# A nanobody against a cyclophilin-like fold protein

The target was a cyclophilin-like fold protein from Staphylococcaceae.

Target sequence: MSKVTFTIDSITFSANIFDNVTSQYLLEKLPLSITMHDLNNNEKYHDFNDAFPTNMQEIKHIHKGDIMLYQDSYLVIFYKSFTTTFSYTPVGTITHPDSLDVLNSISDVDITIKSLS

Starting nanobody: QVQLQESGGGLVQAGGSLRLSCAASGRDFSKFEMGWFRQAPGKEREFVTAISWSTGDTNYADSVKGRFTISRDNAKNTAYLQMNSLKPEDTAVYYCAGHYGPLSTTESNYDYWGQGTQVTVSS

All structures and binding effects here came from computation, and none was measured.

## 1. Positions 31, 59, 101 and 104

We begin with K31->R, N59->E, G101->T and S104->Q, numbered sequentially along the nanobody chain. Predicted affinity was far lower than for the starting design, our first running best. In CDR1, K31 had formed a salt bridge with target D47 and a hydrogen bond with S73. In CDR3, S104 had rested against target L39 and hydrogen-bonded to N40. The mutant could not be placed reliably, so we cannot say which contact gave way.

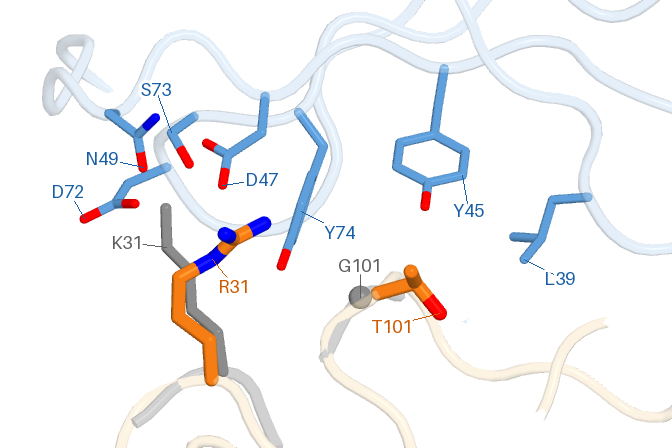
K31->R and G101->T, laid onto the earlier pose near target Y45, D47, S73 and Y74, with old side chains gray, new ones orange and target residues blue. The close-ups each come from a single predicted structure, whose polar contacts are dashed; the discussion ignores those that don't recur across predictions.

## 2. Positions 54, 58, 102 and 104

Next came S54->T, T58->S, P102->V and S104->E, and predicted affinity fell sharply, with no trustworthy pose. Look at P102 in CDR3: its ring had nestled among target L39, Y45, Y70 and Y74. Valine is also nonpolar, but it does not constrain the backbone as proline does, which may have mattered.

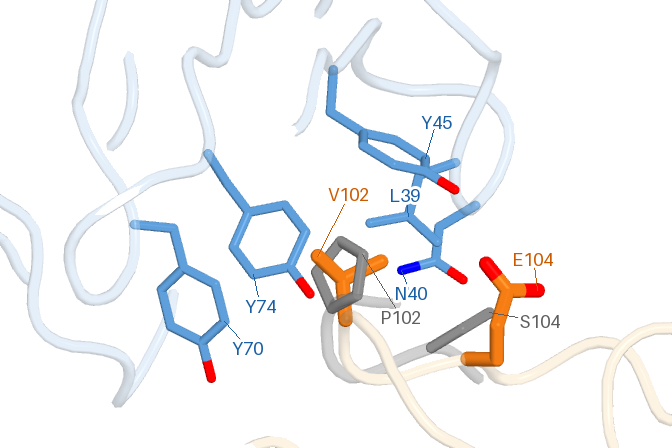
P102->V and S104->E beside target L39, N40, Y45, Y70 and Y74.

## 3. Positions 31, 52, 101 and 102

K31->R, S52->D, G101->Q and P102->W also gave much lower predicted affinity. The binding geometry was uncertain, but tryptophan may have been a poor match for proline's aromatic pocket. Aspartate also put a charge in CDR2 where S52 had hydrogen-bonded to target Q71.

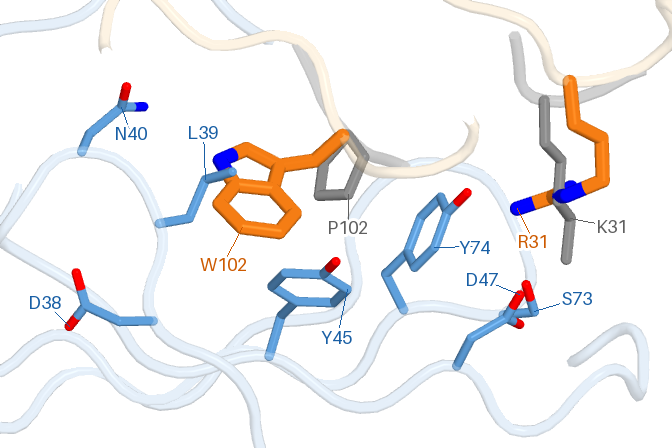
K31->R and P102->W laid onto the earlier pose, near target L39, Y45, D47 and Y74.

## 4. Positions 57 and 109

With D57->M and N109->G, predicted affinity dropped steeply and no convincing complex emerged. D57 in CDR2 had hydrogen-bonded to target Y70 and leaned on F86, while N109 in CDR3 had bonded to the backbone of target D38 and touched L39. Neither new side chain could plausibly replace those hydrogen bonds.

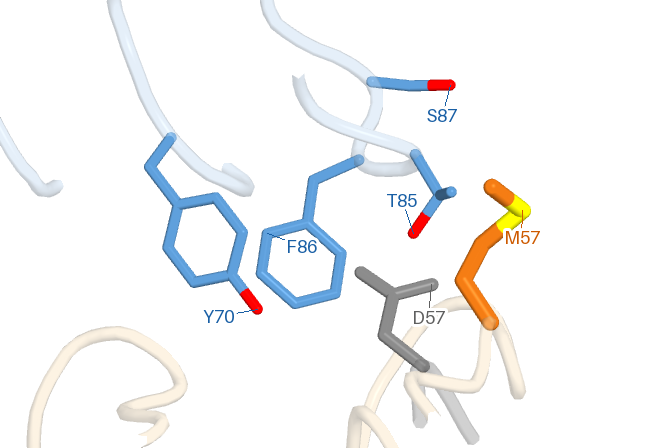
D57->M beside target Y70 and F86.

## 5. Positions 101 and 109

The pair G101->E and N109->Y left predicted affinity far lower, again without a dependable pose. G101 had only grazed target Y45 and Y74, but glycine can adopt backbone angles that other residues resist, and the loop may have needed that. Tyrosine also removed the amide that had reached target D38.

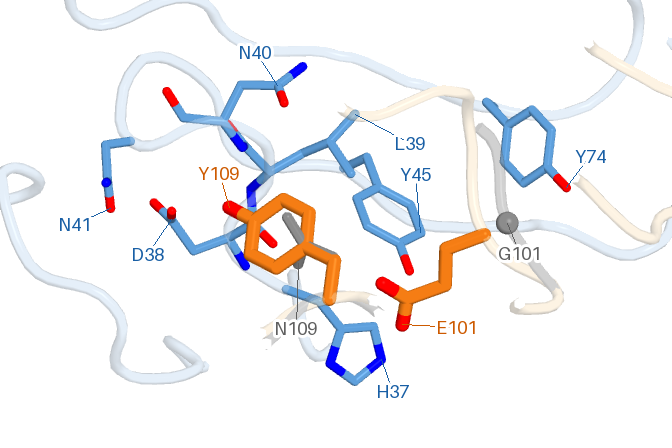
G101->E and N109->Y laid onto the earlier pose, near target D38, L39, Y45 and Y74.

## 6. Positions 102 and 109

What about P102->N with N109->V? Predicted affinity was much lower, and the placement was unresolved. The chemistry looked mismatched at both sites: a polar amide for the target's leucine and tyrosine pocket, and a nonpolar side chain where asparagine had bonded to the target backbone.

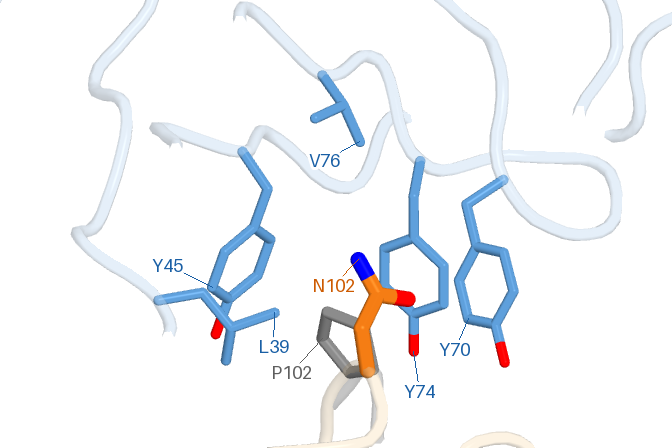
P102->N among target L39, Y45, Y70 and Y74.

## 7. Positions 52 and 102

S52->Y and P102->K brought another large fall in predicted affinity. Without a credible pose, we can only infer why. Tyrosine may have crowded the small serine's place beside target Q71, and burying lysine's charge in the proline pocket would probably have been costly.

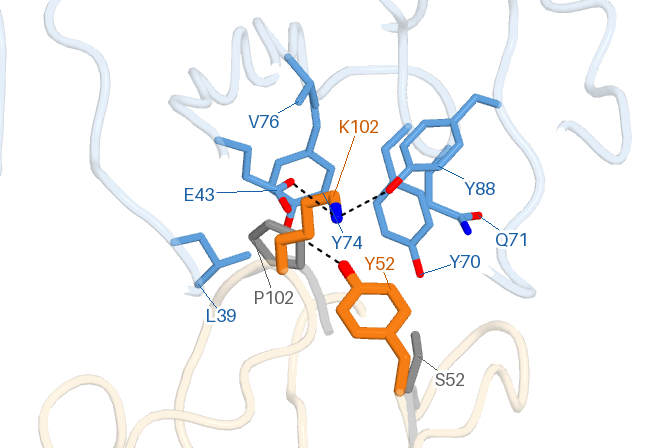
S52->Y and P102->K near target L39, Y70, Q71 and Y74.

## 8. Positions 52, 100, 101 and 102

For S52->A, Y100->L, G101->D and P102->G, predicted affinity was far lower and the pose unreliable. Alanine lacked the hydroxyl that had reached target Q71, and Y100 had only skimmed target Y45. Losing the glycine and proline together probably reshaped CDR3 and emptied the pocket.

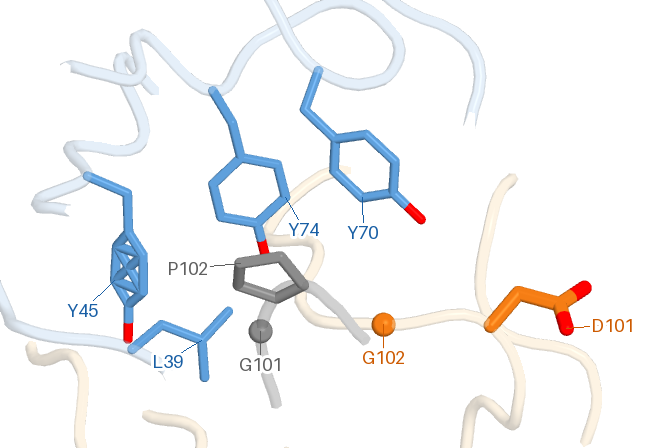
G101->D and P102->G beside target L39, Y45, Y70 and Y74.

## 9. Positions 53 and 55

W53->L and T55->N, both in CDR2, gave higher predicted affinity, and this mutant became the running best. Position 53 had no lasting target contact before or after. T55 had rested on target Q71, whereas N55 only brushed Y70 and Q71. An amide could suit those polar neighbors, but the contacts did not explain the gain.

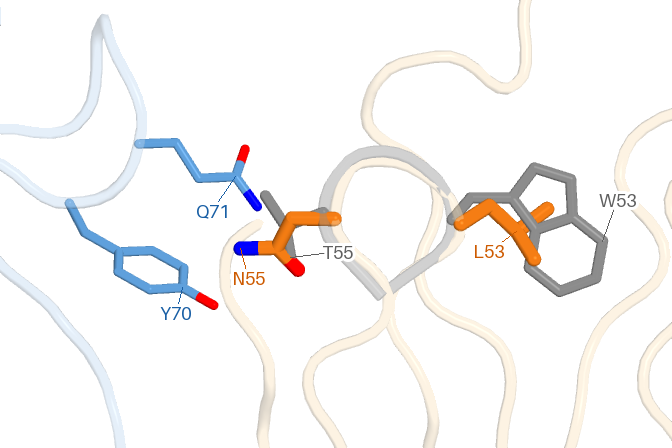
W53->L and T55->N near target Y70 and Q71.

## 10. Positions 54 and 106

Adding S54->V and T106->I left predicted affinity about unchanged, so neither was kept. V54 traded serine's hydrogen bond with target Q71 for nonpolar contact. T106 had grazed target N40 and N41, and isoleucine now pressed against L39 and N40. But binder S104 lost its bond to N40, and N109 its contact with L39, so gains and losses may have cancelled.

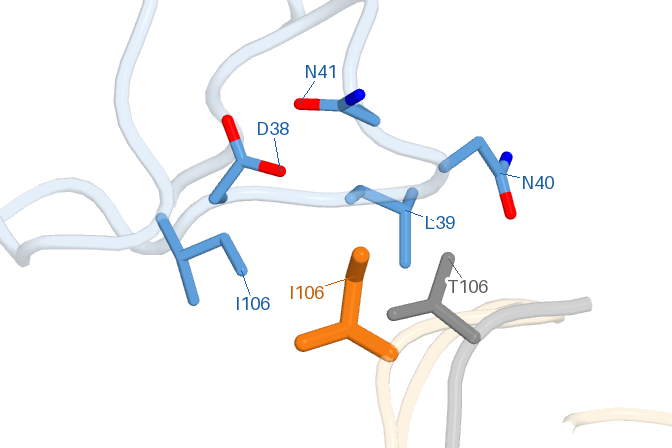
T106->I near target L39, N40 and N41.

## 11. Positions 54, 99, 105 and 106

Now take S54->V and T106->I again, with H99->F and T105->V. Predicted affinity was higher, and all four entered the running best. The comparison with mutant 10 pointed to F99, V105 or both, at least in this combination.

F99 lightly touched target Y45, where histidine had made no steady contact. V105 gave up threonine's side-chain bond to target N40, but lay against it, kept the backbone bond, and added a backbone-to-backbone bond with L39. Binder S104 switched its hydrogen bond from N40 to the L39 backbone, and K31 gained a salt bridge with target D72. V54 met Q71, and binder I106 met L39 as N109 let go of it. CDR3 seemed to fit this target loop better.

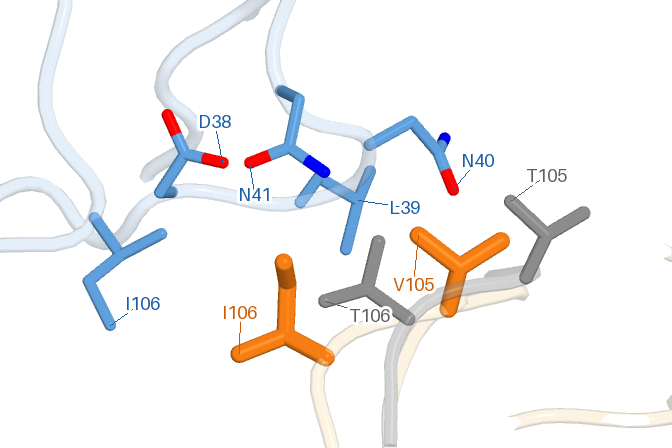
T105->V and T106->I beside target D38, L39, N40 and N41.

## 12. Positions 102 and 105

On this new background, P102->W and V105->N made predicted affinity far lower. No pose was well supported. Tryptophan again replaced the compact ring in the pocket, and asparagine may have disturbed the backbone pairing that V105 had made with target L39.

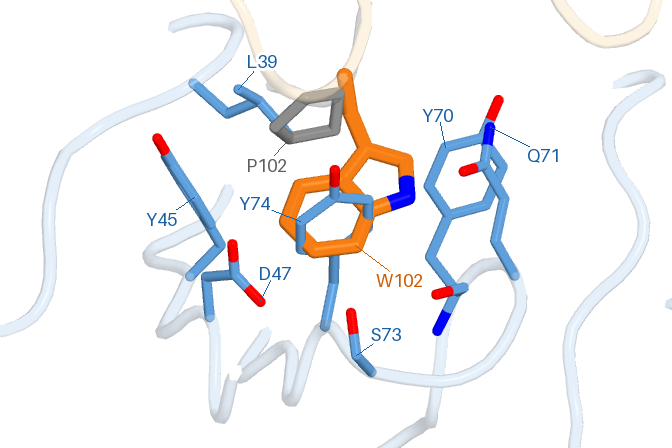
P102->W laid onto the earlier pose, among target L39, Y45, Y70 and Y74.

## 13. Positions 57, 105, 106 and 109

Predicted affinity for D57->E, V105->L, I106->V and N109->D was lower. E57 still reached target Y70 and F86. But L105 lost the backbone pairing with target L39, and V106 shifted from L39 to N40 and N41. D109 touched L39 and bonded to the N40 backbone, yet put a negative charge near target D38. Binder K31 also lost its D72 salt bridge, and S104 its L39 bond. Repulsion and a looser loop may have outweighed the new contacts.

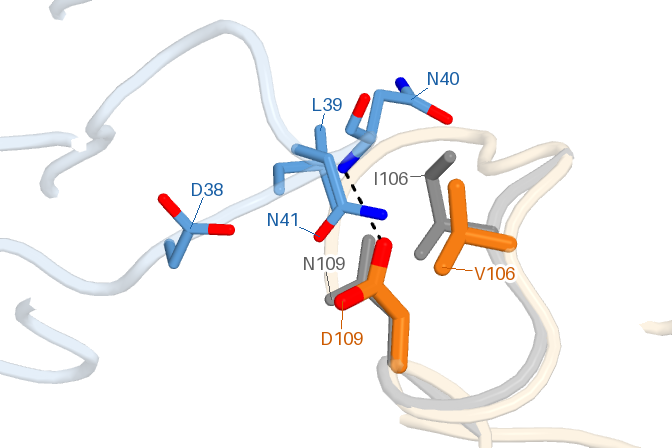
I106->V and N109->D near target D38, L39, N40 and N41, with the old binder laid onto the new pose.

## 14. Positions 54 and 57

V54->S with D57->G sent predicted affinity far lower and left the pose in doubt. Serine had served beside target Q71 in earlier designs, so suspicion fell on glycine, which had no side chain to offer target Y70 or F86.

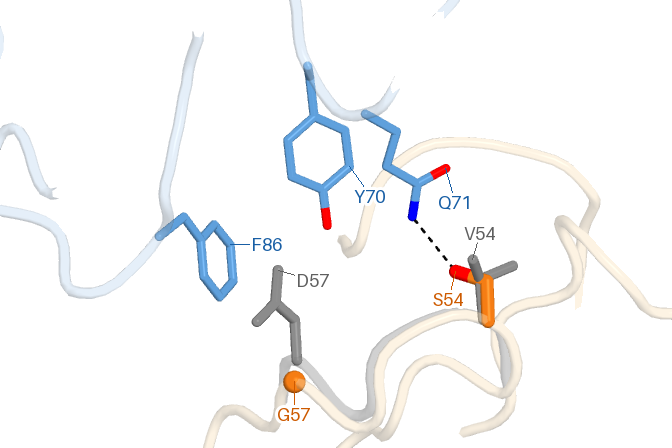
V54->S and D57->G near target Y70, Q71 and F86.

## 15. Positions 31, 57, 99 and 104

K31->R, D57->Y, F99->L and S104->A produced about the same predicted affinity, and the running best stayed. R31 kept the bond to target S73 and paired with D47 instead of D72. Y57 lay against target Y70 and F86, perhaps replacing a hydrogen bond with aromatic contact. L99 lost touch with target Y45, and A104 only skimmed L39 and N40. Binder V105 and I106 lost their hold on L39, but new bonds from L103 and N109 to target N40 may have compensated.

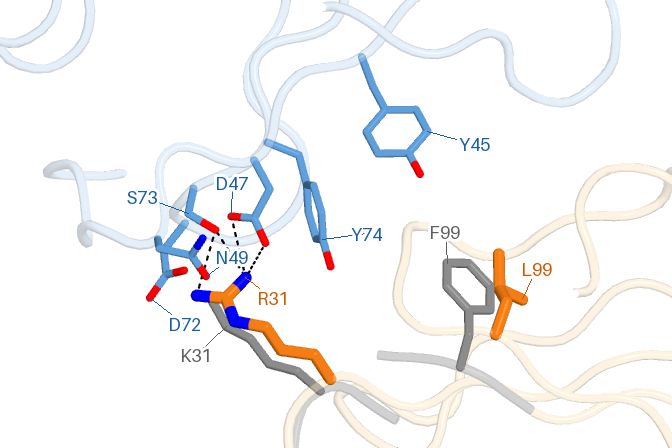
K31->R and F99->L near target Y45, D47, D72 and S73.

## 16. Positions 99 and 102

After F99->H and P102->M, predicted affinity was far lower. H99 lost the light contact with target Y45, while methionine touched all of proline's partners and reached target V76 too. Yet binder S104 and V105 lost their bonds to the L39 backbone, and K31 its D72 salt bridge. Since earlier designs had tolerated H99, the likelier lesson was that filling the pocket could not replace proline's control of loop shape.

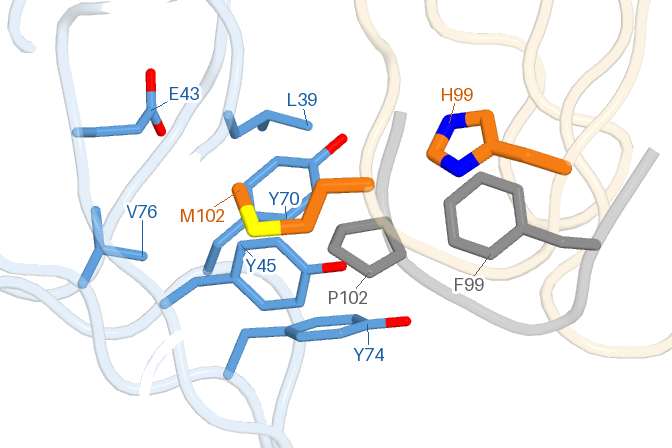
F99->H and P102->M among target L39, Y45, Y70, Y74 and V76.

## 17. Positions 57, 99, 102 and 105

Combining D57->E, F99->W, P102->K and V105->M lowered predicted affinity greatly, and no reliable arrangement was found. Lysine again took the proline's place, while larger side chains faced target Y45, N40 and Y70. Proline's loss fitted the earlier pattern, though the others could have contributed.

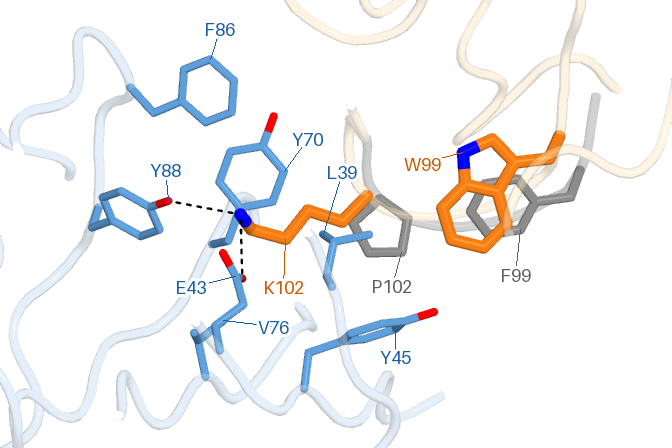
F99->W and P102->K near target L39, Y45, Y70 and F86.

## 18. Positions 31, 55, 102 and 104

K31->S, N55->K, P102->V and S104->Y likewise yielded far lower predicted affinity, with an uncertain pose. Besides the proline, this mutant gave up the charge that paired with target D72, the N55 amide that by now hydrogen-bonded to Y70, and the small serine against L39. Any of these could have mattered.

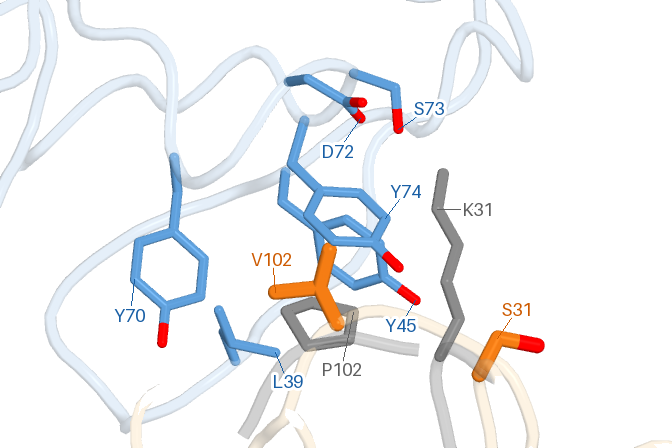
K31->S and P102->V laid onto the earlier pose, near target Y45, Y70, D72 and S73.

## 19. Positions 29 and 33

With F29->L and E33->A in CDR1, predicted affinity was far higher, and the mutant became the running best. Neither position made steady contact with the target, before or after, so direct contacts did not explain it. The substitutions may have helped the loops settle, or removing a negative charge may have suited this acidic surface.

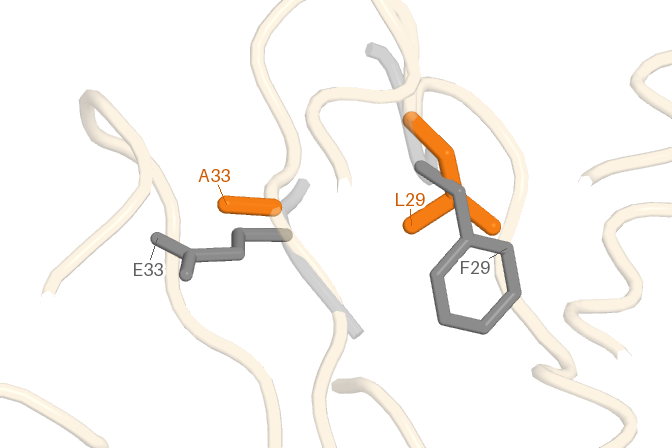
F29->L and E33->A, with no target residue close enough to be drawn.

## What this target wants

Mutant 19 was the overall best, with a confidently modelled interface and far higher predicted affinity than the start. It carried F29->L, E33->A, W53->L, S54->V, T55->N, H99->F, T105->V and T106->I.

Final nanobody: QVQLQESGGGLVQAGGSLRLSCAASGRDLSKFAMGWFRQAPGKEREFVTAISLVNGDTNYADSVKGRFTISRDNAKNTAYLQMNSLKPEDTAVYYCAGFYGPLSVIESNYDYWGQGTQVTVSS

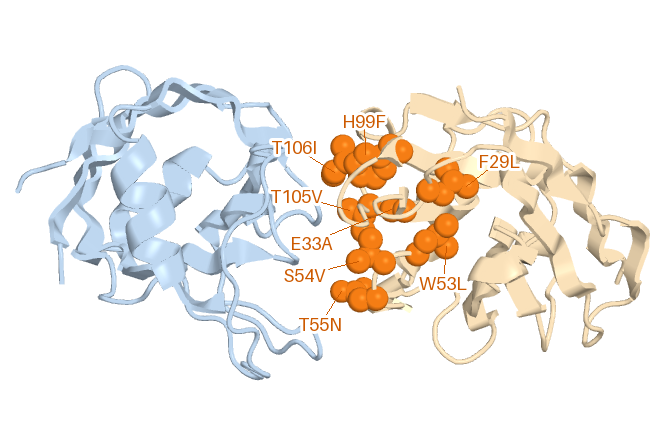
The whole final complex, with the target pale blue, the binder pale orange and side chains that differ from the start as orange spheres.

So what did the predictions favor? First, G101 followed by P102, with the proline among target L39, Y45, Y70 and Y74. Every mutant that changed either fared far worse, though always alongside other substitutions.

Second, they favored a CDR3 fitted closely to the target's D38 to N40 stretch. That meant a small residue at 104, V105 pairing with the L39 backbone, isoleucine at 106 against target D38, L39 and the target's own I106, and neutral N109 bonding to the D38 backbone. Nearby, nonpolar L103 covered target F86.

Around that core, they favored a positive charge at 31 for target D47 or D72, S52 and V54 against target Q71, and N55 bonding to Y70. Position 57 did best with aspartate or tyrosine against target Y70 and F86, and N59 ended up hydrogen-bonded to target N40.

The predictions argued against a negative charge beside target D38, glycine at 57, and bulky replacements at 52 or 104. They also rewarded looking beyond the contacts, since the largest gain came from L29 and A33 together, and neither steadily touched the target.